# Fitting a nanobody to the strands of a carboxypeptidase regulatory-like domain

An exposed patch of β-strands poses a mixed chemical problem. Its greasy side chains favor nonpolar cover, its free backbone groups need hydrogen-bond partners, and its acids and bases can attract or repel whatever approaches. Here a nanobody faces such a patch on a carboxypeptidase regulatory-like domain-containing protein from Eubacteriales. Every structure is predicted, and every effect reflects how a model scores the interface, with nothing measured.

Target sequence: MAYAVIKGLVRDTSRAPVREAVVILERLVPVYNEDLQEEDFSGVYLGHTLTNRYGEFCFPVSDRTSTYRIKVFDNGHGEGRLQ

Starting nanobody: QVQLVESGGGLVQAGDSLRLSCAASGRTSNIELMAWFRQAPGKEREFVAAIIVIVGIEYYADSVRGRFTISKDNAKNTVNLRMNSLKSEDTAIYYCAADVDSRYNDRRRARGYDYWGQGTQVTVSS

A model of the two together, with the target as the first chain:
């Protein structure tokens, strides 16, 4: 099984790492929007993870040709700025 | 569009328990985050609890942690707030809120929520 890795960092506005944020991975699937008569996208949930103490996350994925979307839910208890 | 309706508020005594419910209707499949906020007279609306719908992860304000429990009933599209060991400082209007289709969510900020209910009053006498 072939893998690629999606990874990143979550930082607040002061550039401090956001720890224990929930990061959700979705695959974007094209759908037709009849109102706008153009292609649009719908997100399919694939999984979630938490950021570590450095704000890092990673997802192994088996499909390198798909388009992915990342959603972040900040814990609010992280060590970064909350304003 | 989503509509939220709270219920279950009332007058209780310190130490009592109370359960609030929030019924969601409309395009509920797009709801990503549901939360409870509260507002006491003369104070700003403050975060109480939230739940991330798809994964069921719960968050609580420090002032309620260990006393309040948020839960979701997927079959009924409702989110509940069970409030135990109520104190007079819990007196407030409690609001249900929902966030849809957002890339970044700060669960504790009211402005991150797209839809709001009308609120239900909880009064704790002692």
């Amino acid at each position: 099984m072939a893998y690629a890795v999606i990874k990143g960092l979550v930082r607040d506005t002061s550039r401090a790492p956001v720890r224990e944020a929930v990061v959700i991975l979705e695959r974007l699937v094209p759908v037709y929007n009849e109102d706008l008569q153009e292609e649009d996208f719908s997100g399919v949930y694939l999984g979630h993870t938490l950021t570590n103490r450095y704000g890092e996350f990673c997802f192994p994925v088996s499909d390198r040709t798909s388009t992915y979307r990342i959603k972040v839910f900040d814990n609010g208890h992280g060590e970064g700025r909350l304003q | 569009q989503v509509q939220l309706v709270e219920s279950g508020g009332g007058l209780v005594q310190a130490g009592d328990s109370l359960r609030l419910s929030c019924a969601a209707s409309g395009r509920t499949s797009n709801i990503e985050l549901m939360a409870w906020f509260r507002q006491a007279p003369g104070k700003e609306r403050e975060f109480v609890a939230a739940i991330i719908v798809i994964v069921g992860i719960e968050y609580y304000a420090d002032s309620v942690r260990g006393r309040f429990t948020i839960s979701k009933d997927n079959a009924k599209n409702t989110v509940n707030l069970r409030m135990n060991s109520l104190k007079s400082e819990d007196t407030a209007i409690y609001y249900c809120a929902a966030d849809v289709d957002s890339r970044y969510n700060d669960r504790r900020r009211a402005r991150g929520y797209d839809y709001w209910g009308q609120g239900t009053q909880v009064t704790v006498s002692s």

Residues are numbered sequentially along each chain, without an antibody numbering scheme. In the starting model, the binder's CDR1 loop meets target Lys71 and Phe73, CDR2 covers target Val22, Tyr45 and His48, and CDR3 runs along the target from Val72 to Gly76. Each mutant is compared with the baseline, the best design so far, and its changes are kept only if it becomes the new baseline. All changes are in the binder.

## Glu32Tyr and Val55Asn

The mutant carrying Glu32Tyr and Val55Asn scores below the baseline. Glu32 in CDR1 forms a salt bridge with target Lys71, and Val55 in CDR2 rests against target Tyr45 and His48. Removing the charge or making the nonpolar contact polar could each be costly, but the model cannot place this mutant reliably.

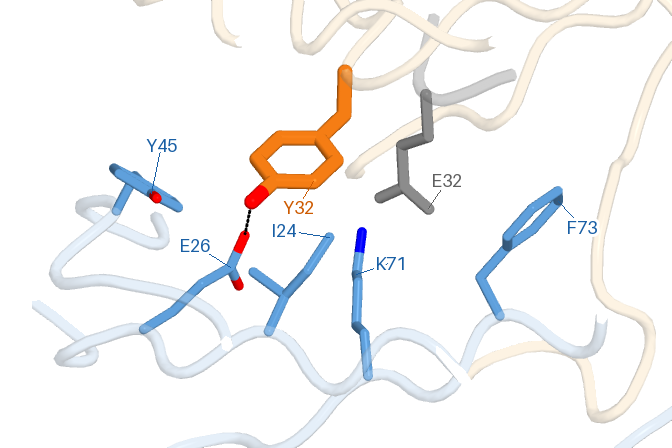
Glu32Tyr near target Glu26, Lys71 and Phe73, with the old side chain gray, the new one orange and target residues blue. In every panel, a dashed line is a polar contact in that particular model; the discussion ignores those that don't recur across predictions.

## Glu32Asp and Asp106Asn

With Glu32Asp and Asp106Asn, the design scores above the baseline and replaces it. The shorter Asp32 keeps the salt bridge to target Lys71 and adds contact with Phe73, though it remains near the like-charged Glu26. In CDR3, Asp106 sits close to another acid, target Asp74, whereas neutral Asn106 can lie against it without repulsion. Either change may account for the gain, which comes despite binder Tyr59 losing contact with target Asn75.

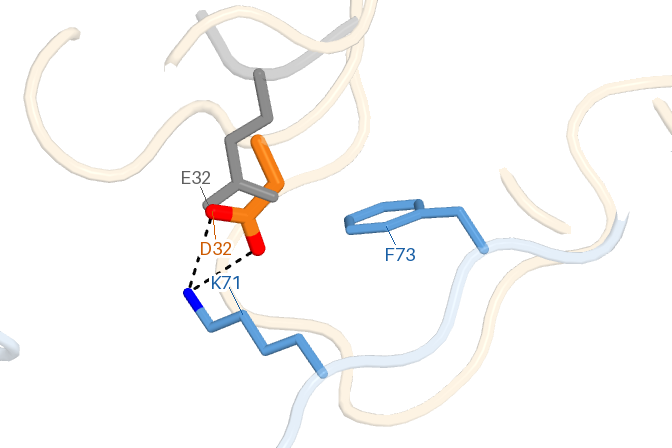
Glu32Asp beside target Lys71 and Phe73.

## Ile57Arg and Asn105Val

Pairing Ile57Arg with Asn105Val gives a score below the baseline. Ile57 in CDR2 covers target Val22, while arginine only grazes Val22 and Leu50. In CDR3, Val105 preserves the asparagine's backbone hydrogen bonds to target Val72 and Asp74 and its contact with Phe73. The looser fit at 57 is the clearer difference, though it may depend on the surrounding residues.

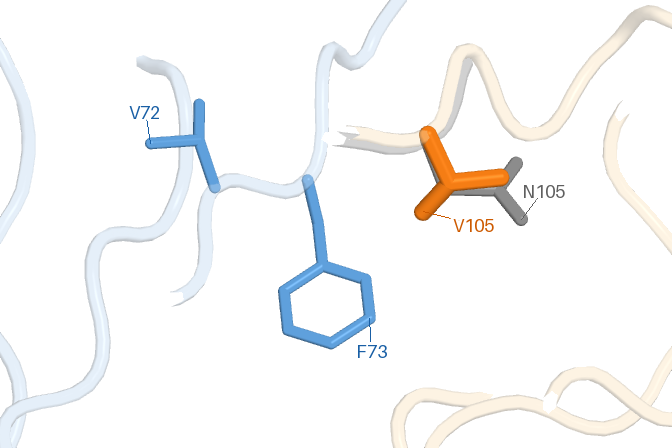
Asn105Val beside target Val72 and Phe73.

## Leu33Ala and Ile52Phe

Leu33Ala with Ile52Phe scores far below the baseline. Leu33 in CDR1 and Ile52 in CDR2 both touch target Phe73, and Ile52 also reaches Val22. No dependable arrangement emerges for the mutant. Shrinking one side chain while enlarging the other plausibly spoils their shared fit around the ring.

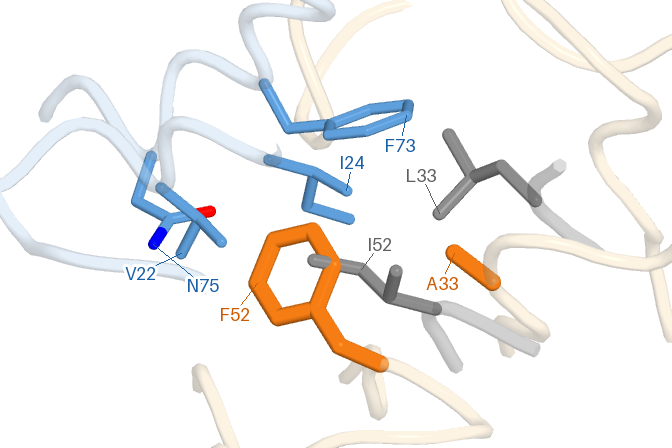
Leu33Ala and Ile52Phe near target Val22, Ile24, Phe73 and Asn75.

## Ile52Met and Asp101Tyr

The combination of Ile52Met and Asp101Tyr falls far below the baseline. Methionine trades the branched shape that fits target Val22 and Phe73 for a flexible chain, while tyrosine removes a salt bridge from CDR3 to target Lys71. The mutant's placement is too uncertain to show which matters more.

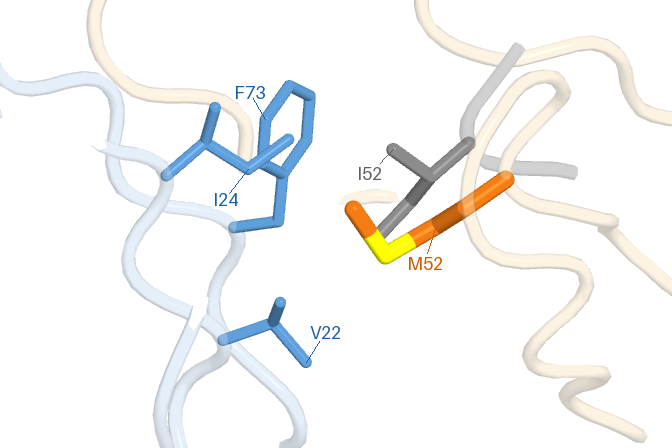
Ile52Met near target Val22, Ile24 and Phe73.

## Leu33Trp and Tyr59Trp

Introducing Leu33Trp and Tyr59Trp puts the score far below the baseline. Leu33 lies against target Phe73, while Tyr59 in CDR2 only brushes Val22. Two bulky indole rings may be more than this face can accommodate, although the model offers no trustworthy complex to check.

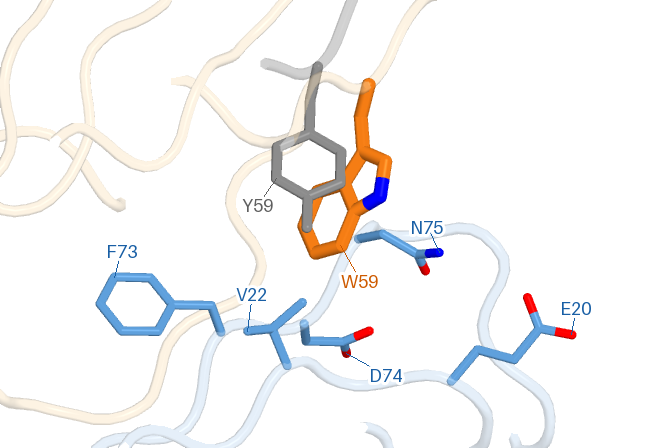
Tyr59Trp near target Val22, Phe73 and Asn75.

## Arg103Trp and Tyr104Trp

The CDR3 changes Arg103Trp and Tyr104Trp together score below the baseline. Position 103 keeps its backbone hydrogen bond to target Val72. Tyr104 touches Val72 and Asp74 and hydrogen-bonds to the latter, whereas Trp104 leaves Asp74 and contacts Val10, Val18 and Val72. Binder Arg107 also loses its bond to the backbone of target Asn75. The added nonpolar contact apparently fails to repay these polar losses.

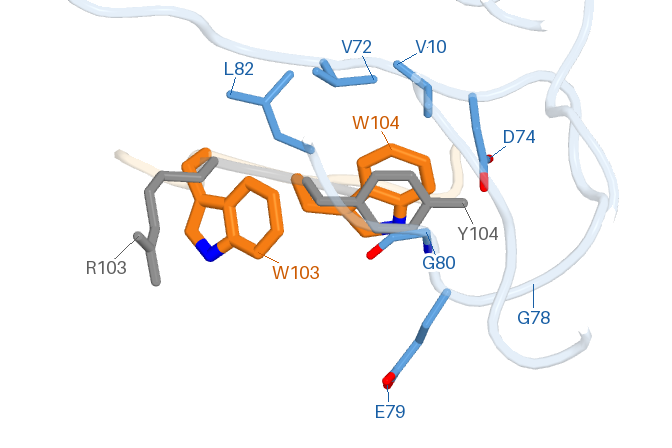
Arg103Trp and Tyr104Trp near target Val10, Val72 and Asp74.

## Asp32Val and Val55Asn

Asp32Val alongside Val55Asn scores far below the baseline. Valine cannot pair with target Lys71 as Asp32 does, and asparagine offers less nonpolar surface to target Tyr45 and His48. The model finds no convincing placement. Both mutants lacking an acid at 32 also carry Asn55, so the two explanations stay entangled.

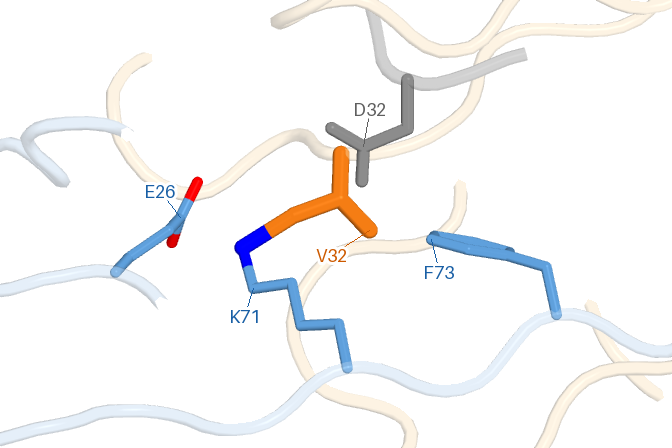
Asp32Val near target Glu26, Lys71 and Phe73.

## Asn105Val and Arg107Tyr

Asn105Val plus Arg107Tyr scores about level with the baseline, which stays in place. Val105 again retains the backbone pairing. In CDR3, Arg107 hydrogen-bonds to the backbone of target Asp74 and Asn75, whereas Tyr107 lies against both and bonds to Asp74 backbone to backbone. A positive charge seems dispensable here.

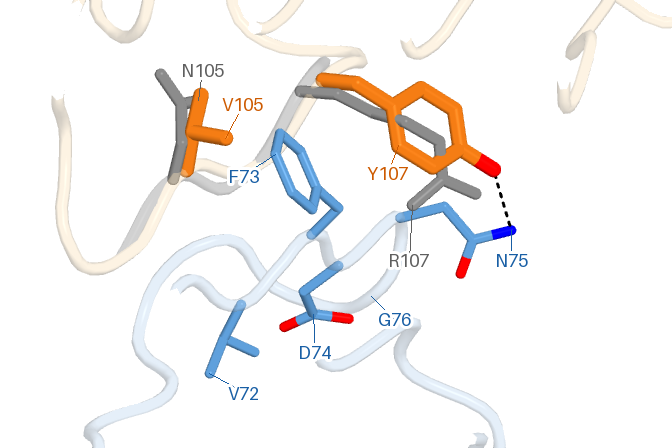
Asn105Val and Arg107Tyr along target Val72 to Gly76.

## Ile57Tyr and Asp101Thr

With Ile57Tyr and Asp101Thr, the score is essentially unchanged, and neither is kept. Tyr57 maintains contact with target Val22 and adds contact and a hydrogen bond with His48. Thr101 gives up the salt bridge to target Lys71 and only skims it and Arg69. A gain may offset a loss, or both changes may matter little.

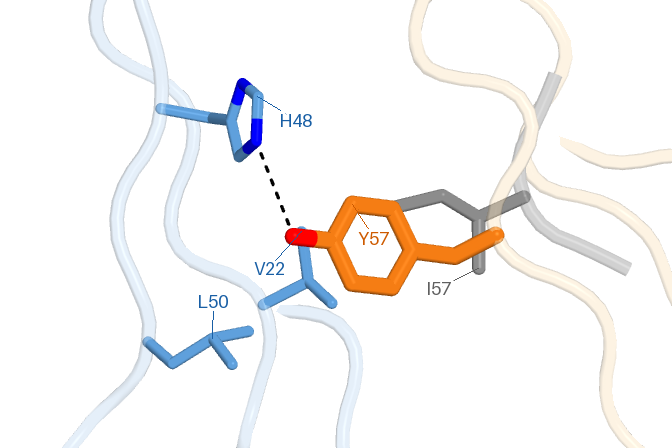
Ile57Tyr beside target Val22, His48 and Leu50.

## Leu33Tyr and Tyr104Phe

The mutant with Leu33Tyr and Tyr104Phe lands below the baseline. Tyr33 still meets target Phe73, but Phe104, lacking the hydroxyl that can bond to Asp74, makes no lasting contact. Binder Asn105 also loses its backbone pairing and its contact with Phe73, although Tyr59 regains target Asn75. The hydroxyl may help hold CDR3 on the strand, or the larger residue at 33 may displace the binder.

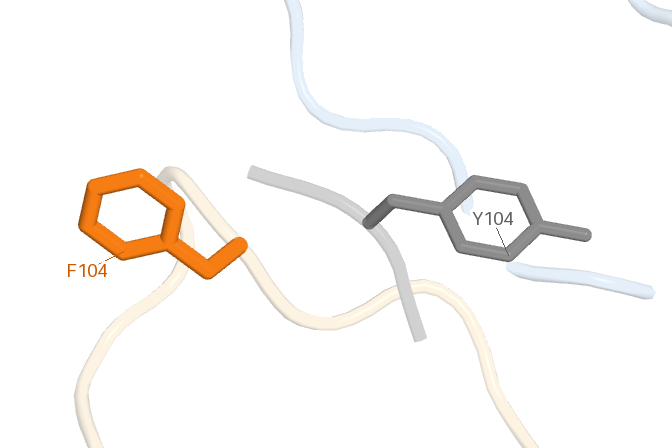
Tyr104Phe with the old binder laid onto the new pose, and no target residue close enough to draw.

## Ser102Ala and Asn106Asp

Together, Ser102Ala and Asn106Asp score below the baseline. In CDR3, Ser102 only grazes target Lys71, while Ala102 contacts Phe73. Asp106 brings a negative charge back beside target Asp74. Repulsion is the likelier cause, since the earlier removal of this charge accompanied a gain.

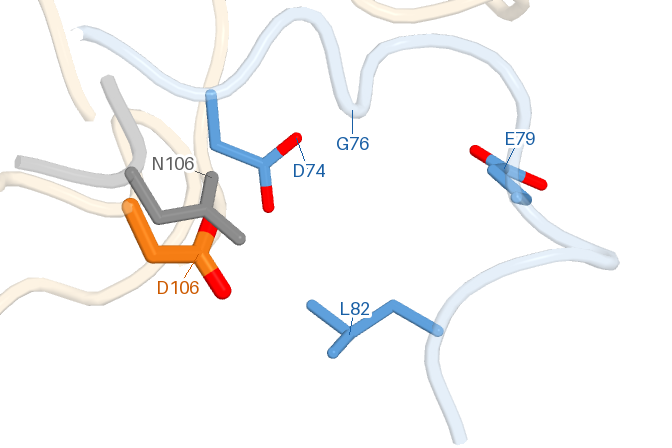
Asn106Asp near target Asp74 and Glu79.

## Ile57Arg and Arg107Ile

Ile57Arg combined with Arg107Ile scores above the baseline, and both changes carry forward. Ile107 gives up the arginine's bond to target Asn75 but lies against Phe73 and Asp74, pairing with the Asp74 backbone. Position 57 shifts from target Val22 to Leu50. Binder Val55 moves from target Tyr45 to Ile24, and Tyr59 regains Asn75. Since Arg57 also appears in a lower-scoring mutant, nonpolar cover of Phe73 by Ile107 is the more plausible source of the gain.

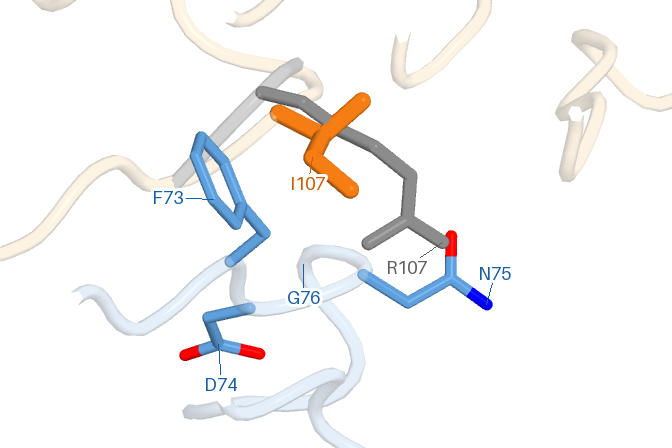
Arg107Ile beside target Phe73, Asp74 and Asn75.

## Leu33Thr and Tyr104Asp

Leu33Thr and Tyr104Asp bring the score below the baseline. The smaller Thr33 scarcely reaches target Phe73. Asp104 puts an acid where tyrosine bonds to the acidic target Asp74, and it makes no stable contact. Binder residues 103 and 105 lose their backbone bonds to Val72, and Asp101 loses its salt bridge to Lys71, suggesting that CDR3 partly peels away.

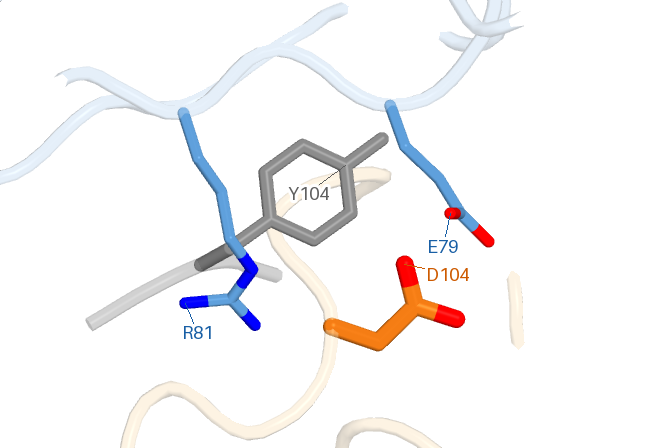
Tyr104Asp near target Glu79 and Arg81, with the old binder laid onto the new pose.

## Val55Ile and Asp101Asn

The design with Val55Ile and Asp101Asn scores above the baseline and takes its place. Val55 contacts target Ile24 and His48, whereas the longer Ile55 spans Tyr45 and His48. Asn101 trades salt bridges with target Arg69 and Lys71 for a hydrogen bond to Lys71. Binder Arg57 moves from target Leu50 to Val22, and Asn105 gains a bond to the Val72 backbone. Better filling at 55 may contribute, as may a neutral amide at 101 that costs less to strip of water.

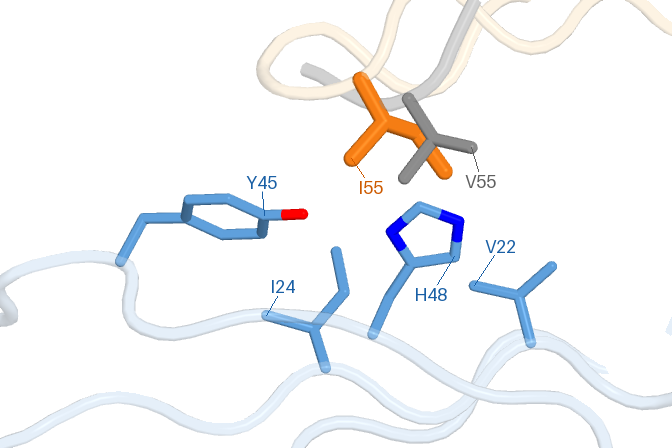
Val55Ile among target Val22, Ile24, Tyr45 and His48.

## Asn105Val and Ala110Pro

Asn105Val with Ala110Pro roughly matches the baseline's score and is not adopted. Val105 loses the asparagine's extra bond to target Val72 but keeps the backbone pairing and the Phe73 contact. Neither alanine nor proline at 110 in CDR3 engages the target. New contacts from binder Ile55 to target Val22 and from Arg109 to target Glu79 bring no net benefit.

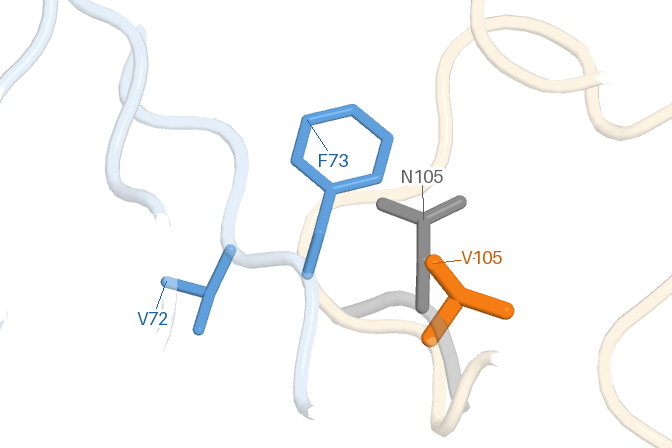
Asn105Val next to target Val72 and Phe73.

## Asn101Tyr and Asn105Trp

Asn101Tyr paired with Asn105Trp scores below the baseline. Tyr101 loses the hydrogen bond to target Lys71 and finds no regular partner. Trp105 retains the backbone pairing and the Phe73 contact, dropping only the extra bond that valine also forgoes. This points toward position 101, although the bulk of tryptophan could contribute.

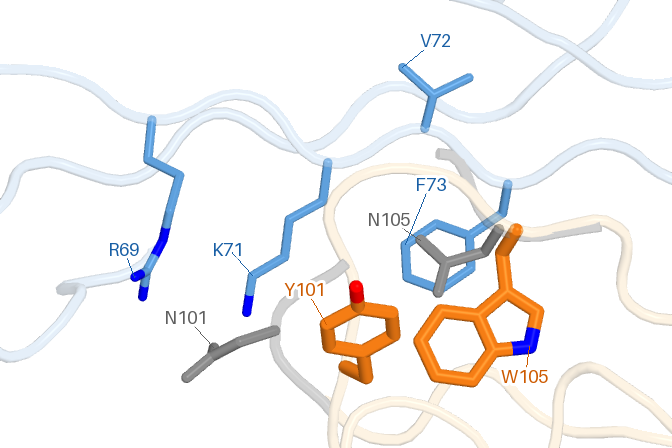
Asn101Tyr and Asn105Trp near target Arg69, Lys71, Val72 and Phe73.

## Tyr59Trp and Arg109Val

A score below the baseline follows from Tyr59Trp and Arg109Val. Trp59 keeps contact with target Asn75 and adds Val22. In CDR3, Val109 loses the arginine's glancing contact with target Gly78, and binder Asn105 loses its extra bond to Val72. These small differences do not clearly explain the drop.

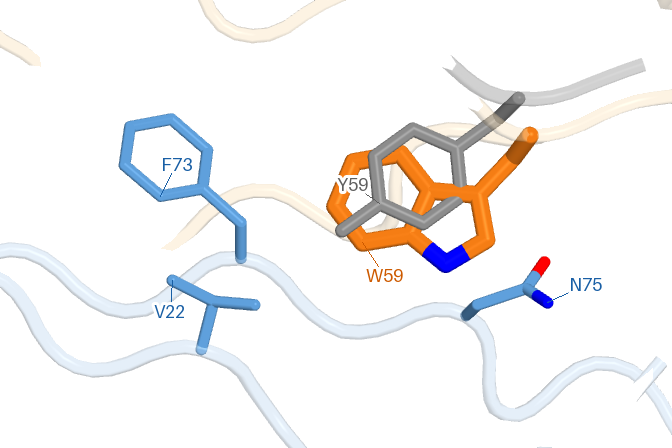
Tyr59Trp beside target Val22, Phe73 and Asn75.

## Tyr59Leu and Arg103Phe

Tyr59Leu with Arg103Phe scores below the baseline. Leu59 still touches target Asn75, and Phe103 keeps the backbone bond to Val72 while adding contact with Ile70 and Val72. The contacts leave this result unexplained, a reminder that touching more of the target need not improve a prediction.

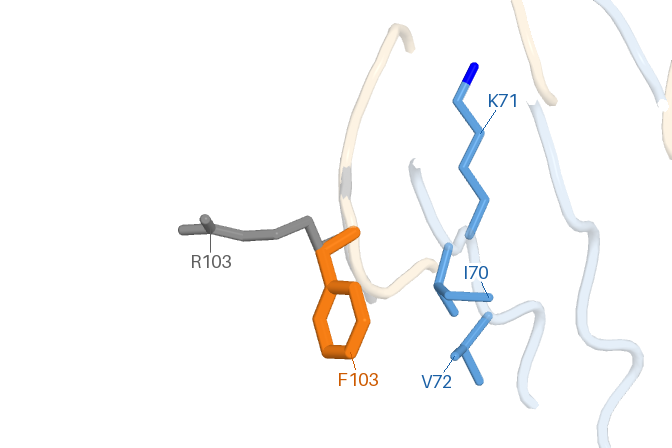
Arg103Phe beside target Ile70, Lys71 and Val72.

## What this target wants from a binder

The best design carries Glu32Asp, Val55Ile, Ile57Arg, Asp101Asn, Asp106Asn and Arg107Ile. It scores far above the starting nanobody, and its predicted interface is moderately confident.

Final nanobody: QVQLVESGGGLVQAGDSLRLSCAASGRTSNIDLMAWFRQAPGKEREFVAAIIVIIGREYYADSVRGRFTISKDNAKNTVNLRMNSLKSEDTAIYYCAADVNSRYNNIRRARGYDYWGQGTQVTVSS

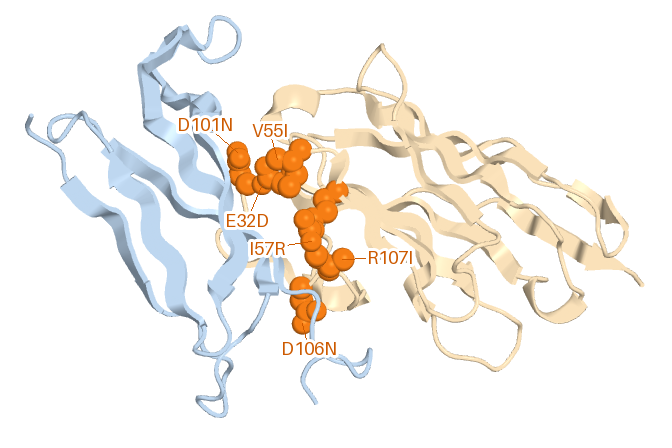
The final complex, with the target pale blue, the binder pale orange and side chains that differ from the start as orange spheres.

Because the changes come in pairs, each residue's role is an inference. The predictions favor a CDR3 whose backbone, at binder positions 103, 105 and 107, pairs with target Val72 and Asp74. Position 105 accepts asparagine or valine. Tyrosine is preferred at 104, where it both touches the strand and hydrogen-bonds to Asp74; every replacement tried loses that bond.

Around target Phe73 and Val22, the predictions favor medium-sized aliphatic side chains: the binder's Leu33, Ile52 and Ile107. Its Ile54 and Ile55 extend that cover to target Tyr45, with Ile55 also reaching His48, while position 57 is more permissive. Target Lys71 is best met by a short acid at 32 and a small polar residue at 101. The final model also has a salt bridge from binder Arg27 to target Asp40, which no change probes.

The predictions disfavor an acid at 104 or 106 near target Asp74, asparagine at 55, and large aromatics at 33, 52, 101 or 103. They also favor leaving Tyr59 in place, though the contacts do not show why.